# Side-chain replacements in a minibinder against adenylate kinase

The target was adenylate kinase from Pirellulaceae.

Target sequence: MRIIFIGPPGAGKGTQAKLLLSWLGIPQLSTGDMLREVMQQDTALTRWIARNLNAGNLAPDHLVMRIVAERLNEADCRHGCLFDGFPRTLVQAQLLDEHLARSFDQVDVVLALTVDPEMLVNRLLRRAETEDRADDNIETIQRRLLVYQEQTAPLLDYYGQRQQLVTVDGMQAPEKVFQAIQIAIQEHRTAQN

Starting binder sequence: MTFTEFLKQAYANDPEFREIHREVIRAIRTGDISSAEAEKIIRIFKDDFLEVAEFAEEVEGER

In silico complex, binder last:
């Protein structure tokens, strides 16, 4: 079972991801961490890649996809995985589908948490007050959410047209959100029979 | 432009990349890799680097 999990910051995605990983027994693929780990290695190759990324000669989408592709070859991904924070662009979504199709594999379900934007802003402001996030004010948070929505809209359209997209109301209590996710996954498995 | 196509252009035009490519190909063929982290990086790009090596042989062979 290969799942893409989409949701804005403050939507409770992390809580739901932990529950999903435990329930399905699948690994989580966090692309931000994977890219950072690769680029922290001080080799002639990684320095050359970094210079070309910074110069605009190399688009990061293809690099991220190579890192994801190698991670997918590891044995723990044989039974599926949860993609968290990837894809983030339409190009990345298309590259992932092309990669999986080479081995007759696919993304099974795309889960999108929906939340009221005003409640998201309030959650993020409260988080900034209780966490050491010095730059988090209402204008910064609203801008980040707008950017997120602009980047995510093409992904939702892409996966919606492919009948892979399931939206879940993220404004519910965490256990109700997880129950909705479980129902969506179980209905998907039943339809594949 | 694919990542492999980018690397082929770099092989043709960038002497620093040709040196990097030579070292990575040597590491792949000999298995002489200094650490687990270096091995992971080489695995990520292995197929691209091998394809560039085939490209380089085809260009040189046509001369």
């Amino acid at each position: 079972m290969r799942i893409i999990f989409i949701g804005p910051p403050g939507a409770g995605k992390g809580t739901q991801a932990k529950l999903l990983l435990s329930w399905l027994g699948i690994p989580q693929l966090s692309t931000g961490d994977m890219l950072r780990e690769v680029m922290q290695q001080d080799t002639a190759l990684t320095r050359w890649i970094a210079r070309n990324l910074n110069a605009g000669n190399l688009a990061p989408d293809h690099l991220v996809m190579r890192i994801v592709a190698e991670r997918l070859n590891e044995a723990d991904c044989r039974h599926g995985c949860l993609f968290d924070g990837f894809p983030r662009t339409l190009v990345q979504a298309q590259l992932l589908d092309e990669h999986l199709a080479r081995s007759f594999d696919q993304v099974d379900v795309v889960l999108a948490l929906t939340v009221d934007p005003e409640m998201l802003v309030n959650r993020l402001l409260r988080r900034a007050e209780t966490e050491d996030r010095a730059d988090d004010n209402i204008e910064t948070i609203q801008r980040r959410l707008l950017v997120y929505q602009e980047q995510t809209a093409p992904l939702l359209d892409y996966y919606g047209q492919r009948q892979q997209l399931v939206t879940v109301d993220g404004m519910q209590a965490p256990e109700k959100v997880f129950q909705a996710i479980q129902i969506a996954i179980q209905e998907h498995r039943t339809a594949q029979n | 432009m694919t990542f492999t196509e980018f690397l082929k252009q770099a092989y043709a035009n960038d002497p620093e990349f040709r040196e990097i490519h030579r070292e990575v190909i040597r590491a792949i063929r000999t298995g002489d890799i200094s650490s687990a982290e270096a091995e992971k990086i080489i695995r990520i790009f292995k197929d691209d680097f091998l394809e560039v090596a085939e490209f380089a042989e085809e260009v040189e062979g046509e001369r």

All structures and outcomes described here came from computation, and none was measured experimentally.

## The first helix of the binder

The first candidate, Ala10→Leu with Arg43→Asn, rendered the binder far less adherent to the target in the prediction. In the parent sequence, Ala10 lay against the target's Trp48, while Arg43, in the third helix, formed a salt bridge with the target's Glu70. The variant could not be placed reliably. Crowding by leucine and loss of the charge pair were both plausible causes.

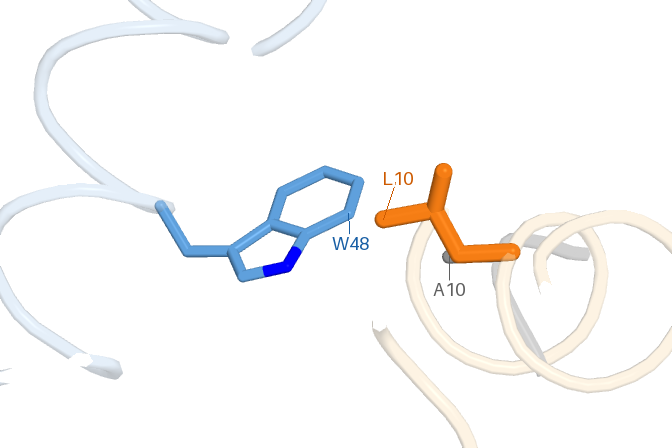
Ala10→Leu beside the target's Trp48, with the old side chain gray, the new one orange and the target residue blue. Dashes in these pictures mark polar contacts in a single prediction; the description keeps to bonds found in a majority of the models.

With Phe3→Tyr and Phe6→Trp, predicted affinity was much lower than that of the parent sequence. Tyr3 still touched the target's Leu58. Trp6 retained target residues Trp48, Asn52, Asn57 and Leu58 and added a hydrogen bond to the Asn57 backbone. These contacts did not explain the decline, although larger, more polar rings may have fitted poorly.

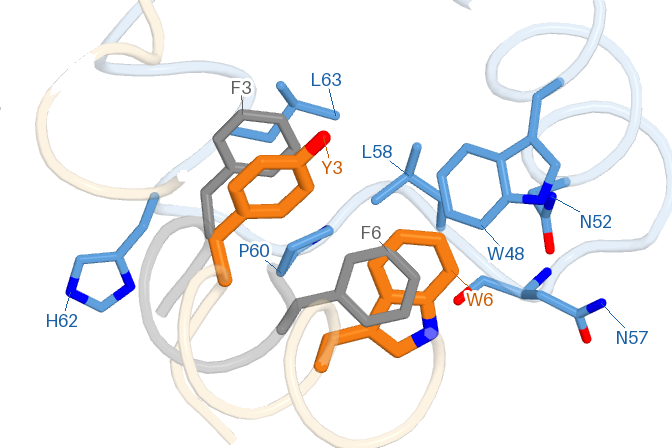
Phe6→Trp and Phe3→Tyr with target residues including Trp48, Asn57 and Leu58.

## The third helix and the target around Leu45

The result of Ala38→Glu with Phe49→Leu was improved predicted binding. Ala38 had no stable partner, and glutamate only grazed the target's Thr43. Leu49 met the target's Leu45 as phenylalanine had, suggesting that an aliphatic side chain sufficed there. Neither change clearly accounted for the gain, and both were carried into the new parent sequence.

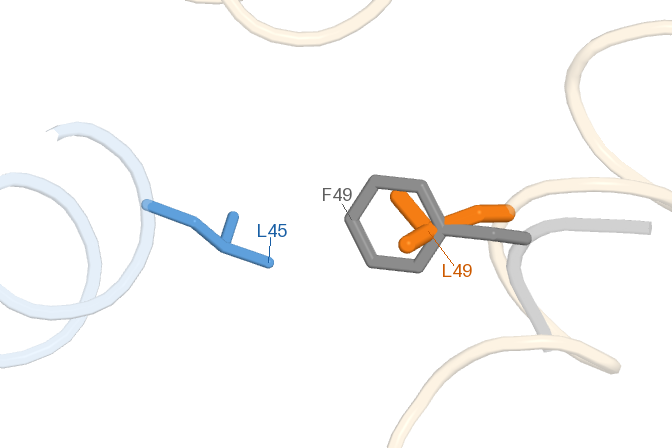
Phe49→Leu beside the target's Leu45.

For modelled binding, Glu38→Leu with Ile41→Leu was detrimental. Position 38 stayed marginal, while Leu41 kept the target's Gln41, Leu45 and Thr46 and added Thr43. However, the binder's Leu49 lost the target's Leu45, and its Arg43 no longer rested against Glu70. Leucine's different branching may have disturbed the seating of the helix. The parent sequence was retained.

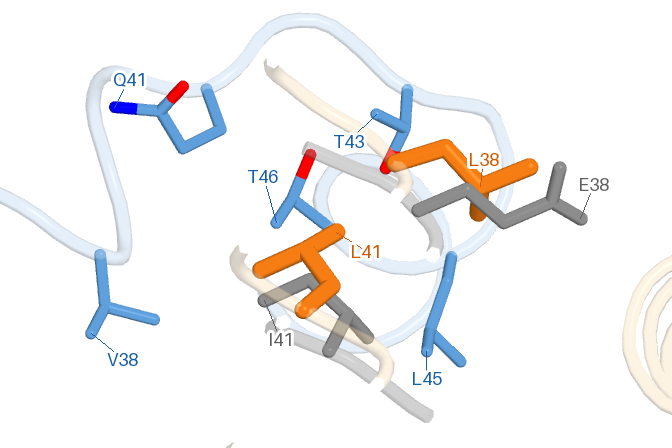
Ile41→Leu and Glu38→Leu with the target's Val38, Gln41, Thr43, Leu45 and Thr46.

Carrying Asp32→Asn and Ile41→Val, the binder was predicted to rank alongside the parent sequence. Loop position 32 had no lasting contact in either form. Valine, β-branched like isoleucine but smaller, preserved contact with the target's Gln41, Leu45 and Thr46 and also reached Thr43. The extra carbon seemed dispensable, but the pair was not adopted.

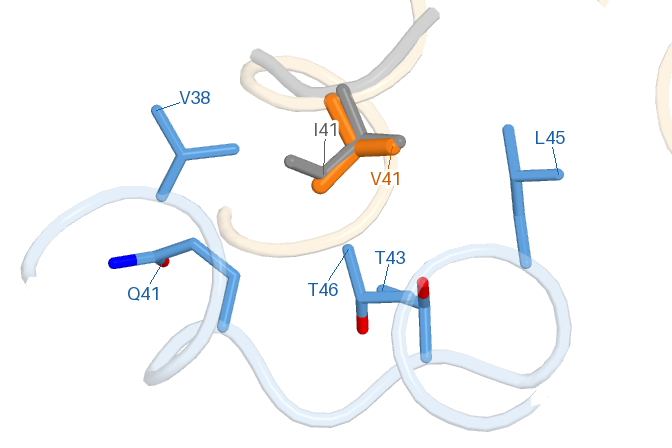
Ile41→Val among the target's Val38, Gln41, Thr43, Leu45 and Thr46.

In computed binding, the variant with Glu37→Ser and Asp47→Pro was improved. The binder's Glu37 had merely leaned on the target's Gln41, whereas the serine hydroxyl offered it a short-range partner, and a hydrogen bond formed. Pro47 met the target's Arg66, where aspartate had made no persistent contact. In the first helix, Phe3 gained target Leu53 and Pro60 but lost His62, and Phe6 exchanged Asn57 and Leu58 for Leu53. Either replacement may have settled the binder differently, and both entered the parent sequence.

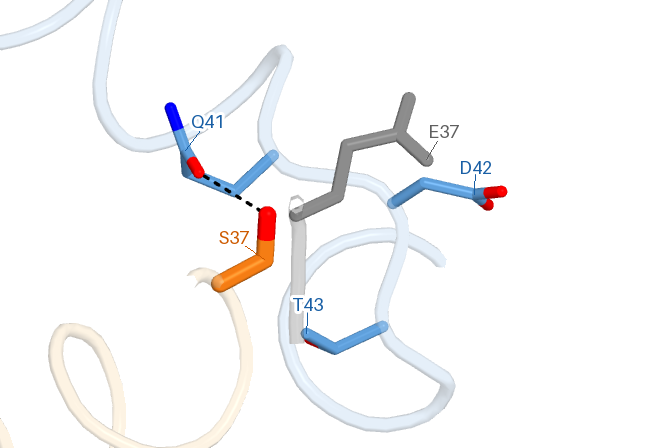
Glu37→Ser near the target's Gln41, Asp42 and Thr43.

Phe6→Ile with Ile41→Val made the binder adhere more strongly in the model. Phe6 had touched the target's Trp48, Asn52 and Leu53, whereas Ile6 lay against Leu53 and Asn57. Val41 kept all of isoleucine's partners. Because valine had appeared in a neutral pair earlier, a better fit of the compact Ile6 was the likelier explanation, though it was never tested alone. This candidate became the parent sequence.

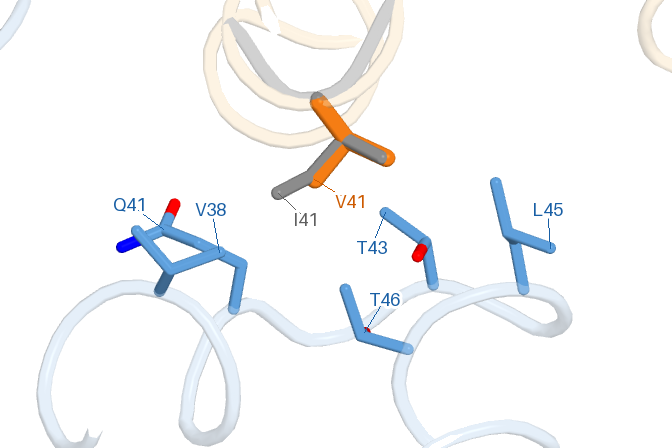
Ile41→Val with the target's Val38, Gln41, Thr43, Leu45 and Thr46.

## Aromatic and charged contacts around Trp48, Arg66 and Glu70

The predicted affinity of the Ile6→Tyr, Arg43→Tyr variant fell far below that of the parent sequence. Tyr6 left the target's Leu53, touching Trp48, Asn57 and Leu58 and hydrogen bonding to Asn52. Uncharged Tyr43 could not form the salt bridge and scarcely reached the target's Glu70. The binder's Phe3 also lost Leu53 and Pro60, so the new hydrogen bond apparently could not offset the disruption.

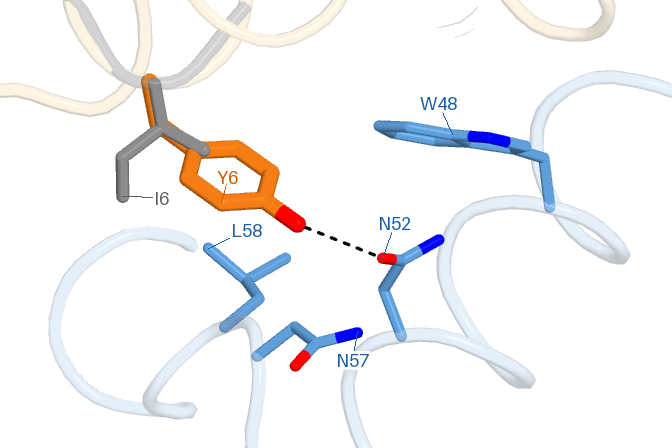
Ile6→Tyr with the target's Trp48, Asn52, Asn57 and Leu58, the earlier binder superposed on the new pose.

Glu16→Leu with Arg43→Ala gave much poorer predicted binding. In the second helix, Leu16 stayed against the target's Trp48 but could not reproduce glutamate's salt bridge with Arg51. Ala43 likewise gave up the bridge to the target's Glu70. Every replacement of Arg43 had now accompanied a large decline, consistent with a need for its charge, although each had included another change.

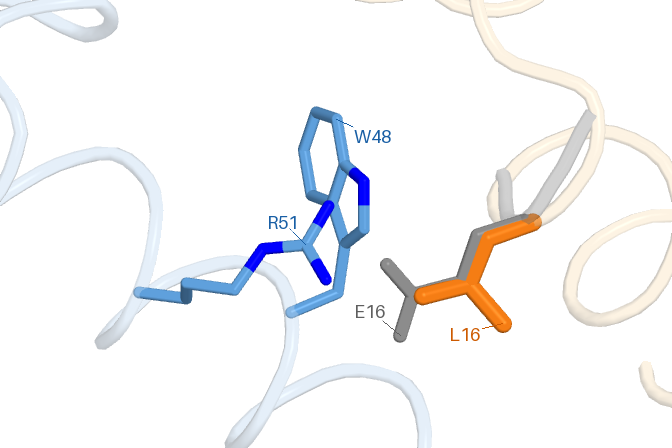
Glu16→Leu beside the target's Trp48 and Arg51, with the earlier binder superposed.

For computed binding, Phe3→Tyr with Asp48→Ala was strongly detrimental. Phe3 had nestled among the target's nonpolar Leu53, Leu58, Pro60 and Leu63. Tyr3 kept only Leu58 and moved toward His62 and Arg66, perhaps because its hydroxyl was costly to bury. Ala48, lacking a carboxylate, lost the salt bridge to the target's Arg66.

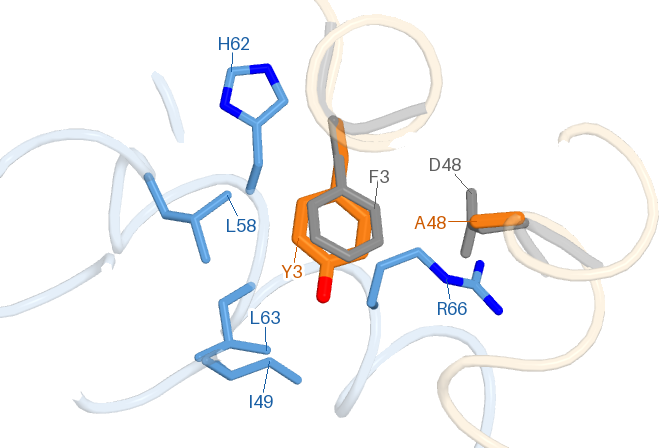
Phe3→Tyr and Asp48→Ala near the target's Leu58, His62, Leu63 and Arg66, with the earlier binder superposed.

With Asp14→Asn and Ser37→Gly, the binder was expected to rank far below the parent sequence. Asp14, in a loop, had hydrogen bonded to the target's Trp48, but asparagine, a weaker acceptor, hardly met it. Gly37 had no hydroxyl to bond with the target's Gln41 and may also have loosened the helix. The binder's Phe3 and Ile6 both lost target Leu53.

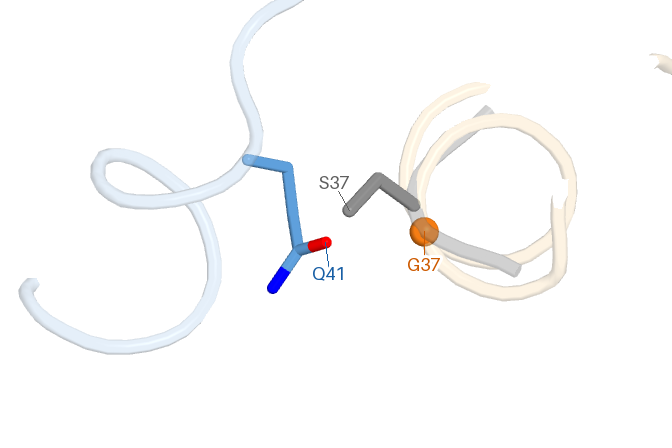
Ser37→Gly beside the target's Gln41, with the earlier binder superposed.

Predicted binding was severely impaired in the Phe17→Met, Ile44→Val variant. Met17 abandoned the target's Trp48 for Arg51 and Asn52. The shorter Val44 retained target Ile67, Glu70 and a backbone hydrogen bond with Arg66, but no longer reached Val38. The whole binder shifted, suggesting that the ring at 17, the longer chain at 44, or both had held it in register.

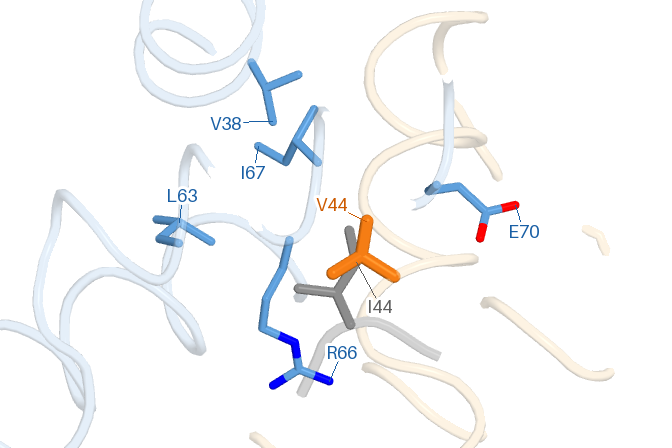
Ile44→Val among the target's Val38, Leu63, Arg66, Ile67 and Glu70.

Phe17→Trp with Pro47→Asp left the modelled binder much less adherent. Trp17 kept the target's Trp48 and added Leu45, while Asp47 made only glancing contact with the target's Arg66 despite their opposite charges. The binder's Phe3 lost Leu53 and Pro60. The bulkier ring or the removal of proline may have displaced the first helix.

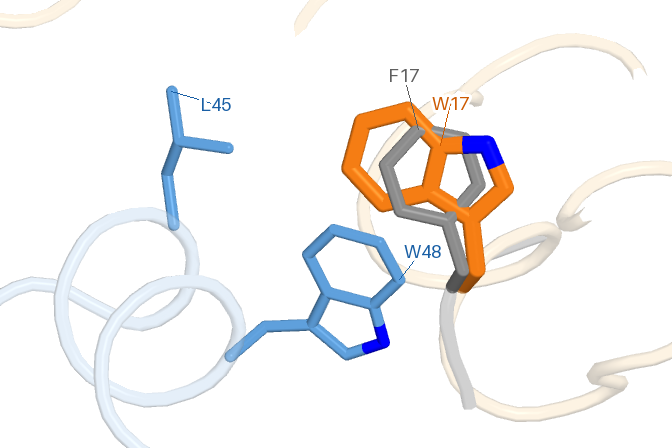
Phe17→Trp beside the target's Leu45 and Trp48, with the earlier binder superposed.

## The binder's amino terminus and the target around Leu58

Computed affinity with Phe3→Tyr and Asp14→Glu was far lower than for the parent sequence. Tyr3 kept the target's Leu58 and Leu63, reached His62 and hydrogen bonded to the Ala59 backbone, but lost Leu53 and Pro60. Glu14 preserved the hydrogen bond to target Trp48, although the binder's Glu16 no longer lay against that ring. Tyrosine at position 3 had appeared in declining candidates with different partners, which implicated it without isolating it.

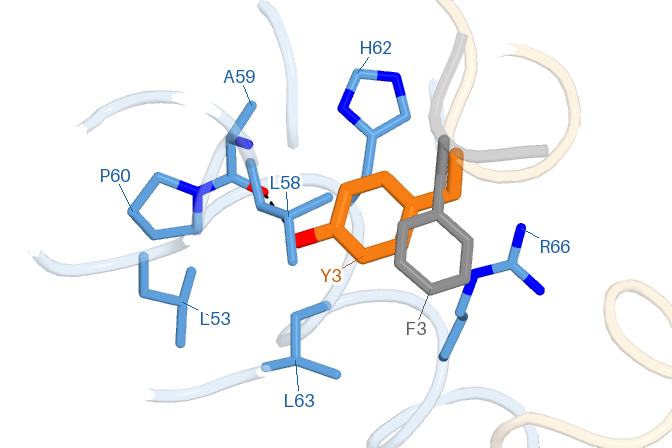
Phe3→Tyr near the target's Leu53, Leu58, Ala59, Pro60, His62 and Leu63, with the earlier binder superposed.

The outcome of Phe3→Met with Phe17→Arg was much poorer predicted binding. No dependable arrangement of the complex emerged, so the new contacts were unknown. Flexible methionine may have filled the target's leucine-rich patch less well than a rigid ring, while arginine put a positive charge at a position that had faced the target's Trp48, near Arg51.

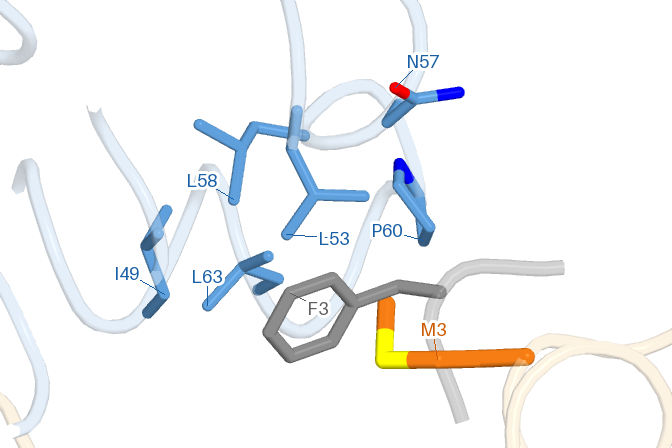
Phe3→Met, superposed on the earlier design's pose, with target residues including Leu53, Leu58, Pro60 and Leu63.

For predicted binding, Phe3→Glu with Lys40→Arg was highly detrimental. Glu3 left the nonpolar patch and touched only the target's His62, as might be expected of a charged side chain. Lys40, in the third helix, had formed salt bridges with the target's Glu37 and Glu74. Arginine lost both and merely brushed target Val38, so conserving the charge had not preserved the contacts.

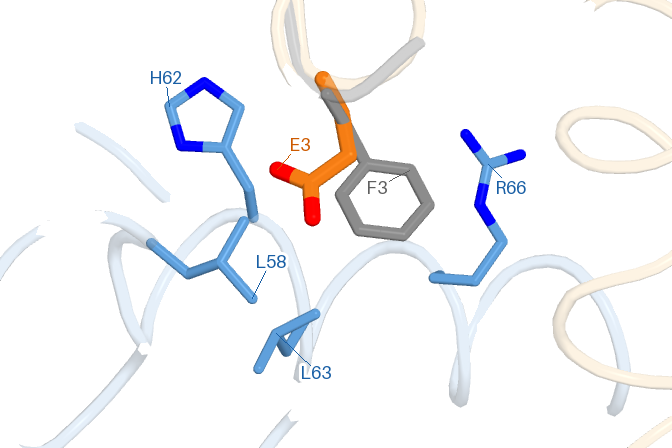
Phe3→Glu near the target's Leu58, His62, Leu63 and Arg66, with the earlier binder superposed.

## The interface as a whole

The best design was the parent sequence obtained with Phe6→Ile and Ile41→Val, which also carried Glu37→Ser, Ala38→Glu, Asp47→Pro and Phe49→Leu. It was predicted to bind far better than the starting binder, and its interface was modelled with confidence.

Final binder sequence: MTFTEILKQAYANDPEFREIHREVIRAIRTGDISSASEEKVIRIFKPDLLEVAEFAEEVEGER

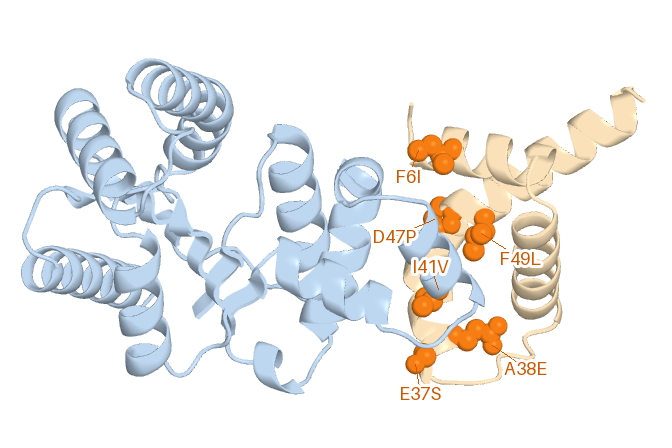
The final complex, with the target pale blue, the binder pale orange and the side chains that differ from the start as orange spheres.

Because replacements came in pairs, preferences at single positions remained inferences. The predictions favored phenylalanine at binder position 3 and a compact hydrophobic residue at 6, both against the target's Leu53. The target's Trp48 was enclosed by the binder's Leu7, Ala10, Glu16, Phe17 and Ile20, with Asp14 accepting a hydrogen bond. In the third helix, a β-branched residue at 41, Ile44, Phe45 and Leu49 covered the target surface around Val38, Leu45 and Ile67, while Ser37 bonded to target Gln41 and Pro47 met target Arg66.

The favored charges complemented the target, with acidic binder residues 16 and 48 facing Arg51 and Arg66, Lys40 facing Glu37 and Glu74, and Arg43 facing Glu70. The predictions argued against removing these charge pairs, replacing Phe3 or Phe17, and enlarging positions 6 or 10. Additional hydrogen bonds did not rescue candidates with polar rings in the first helix, and those favored most kept that helix seated against the target's Leu53.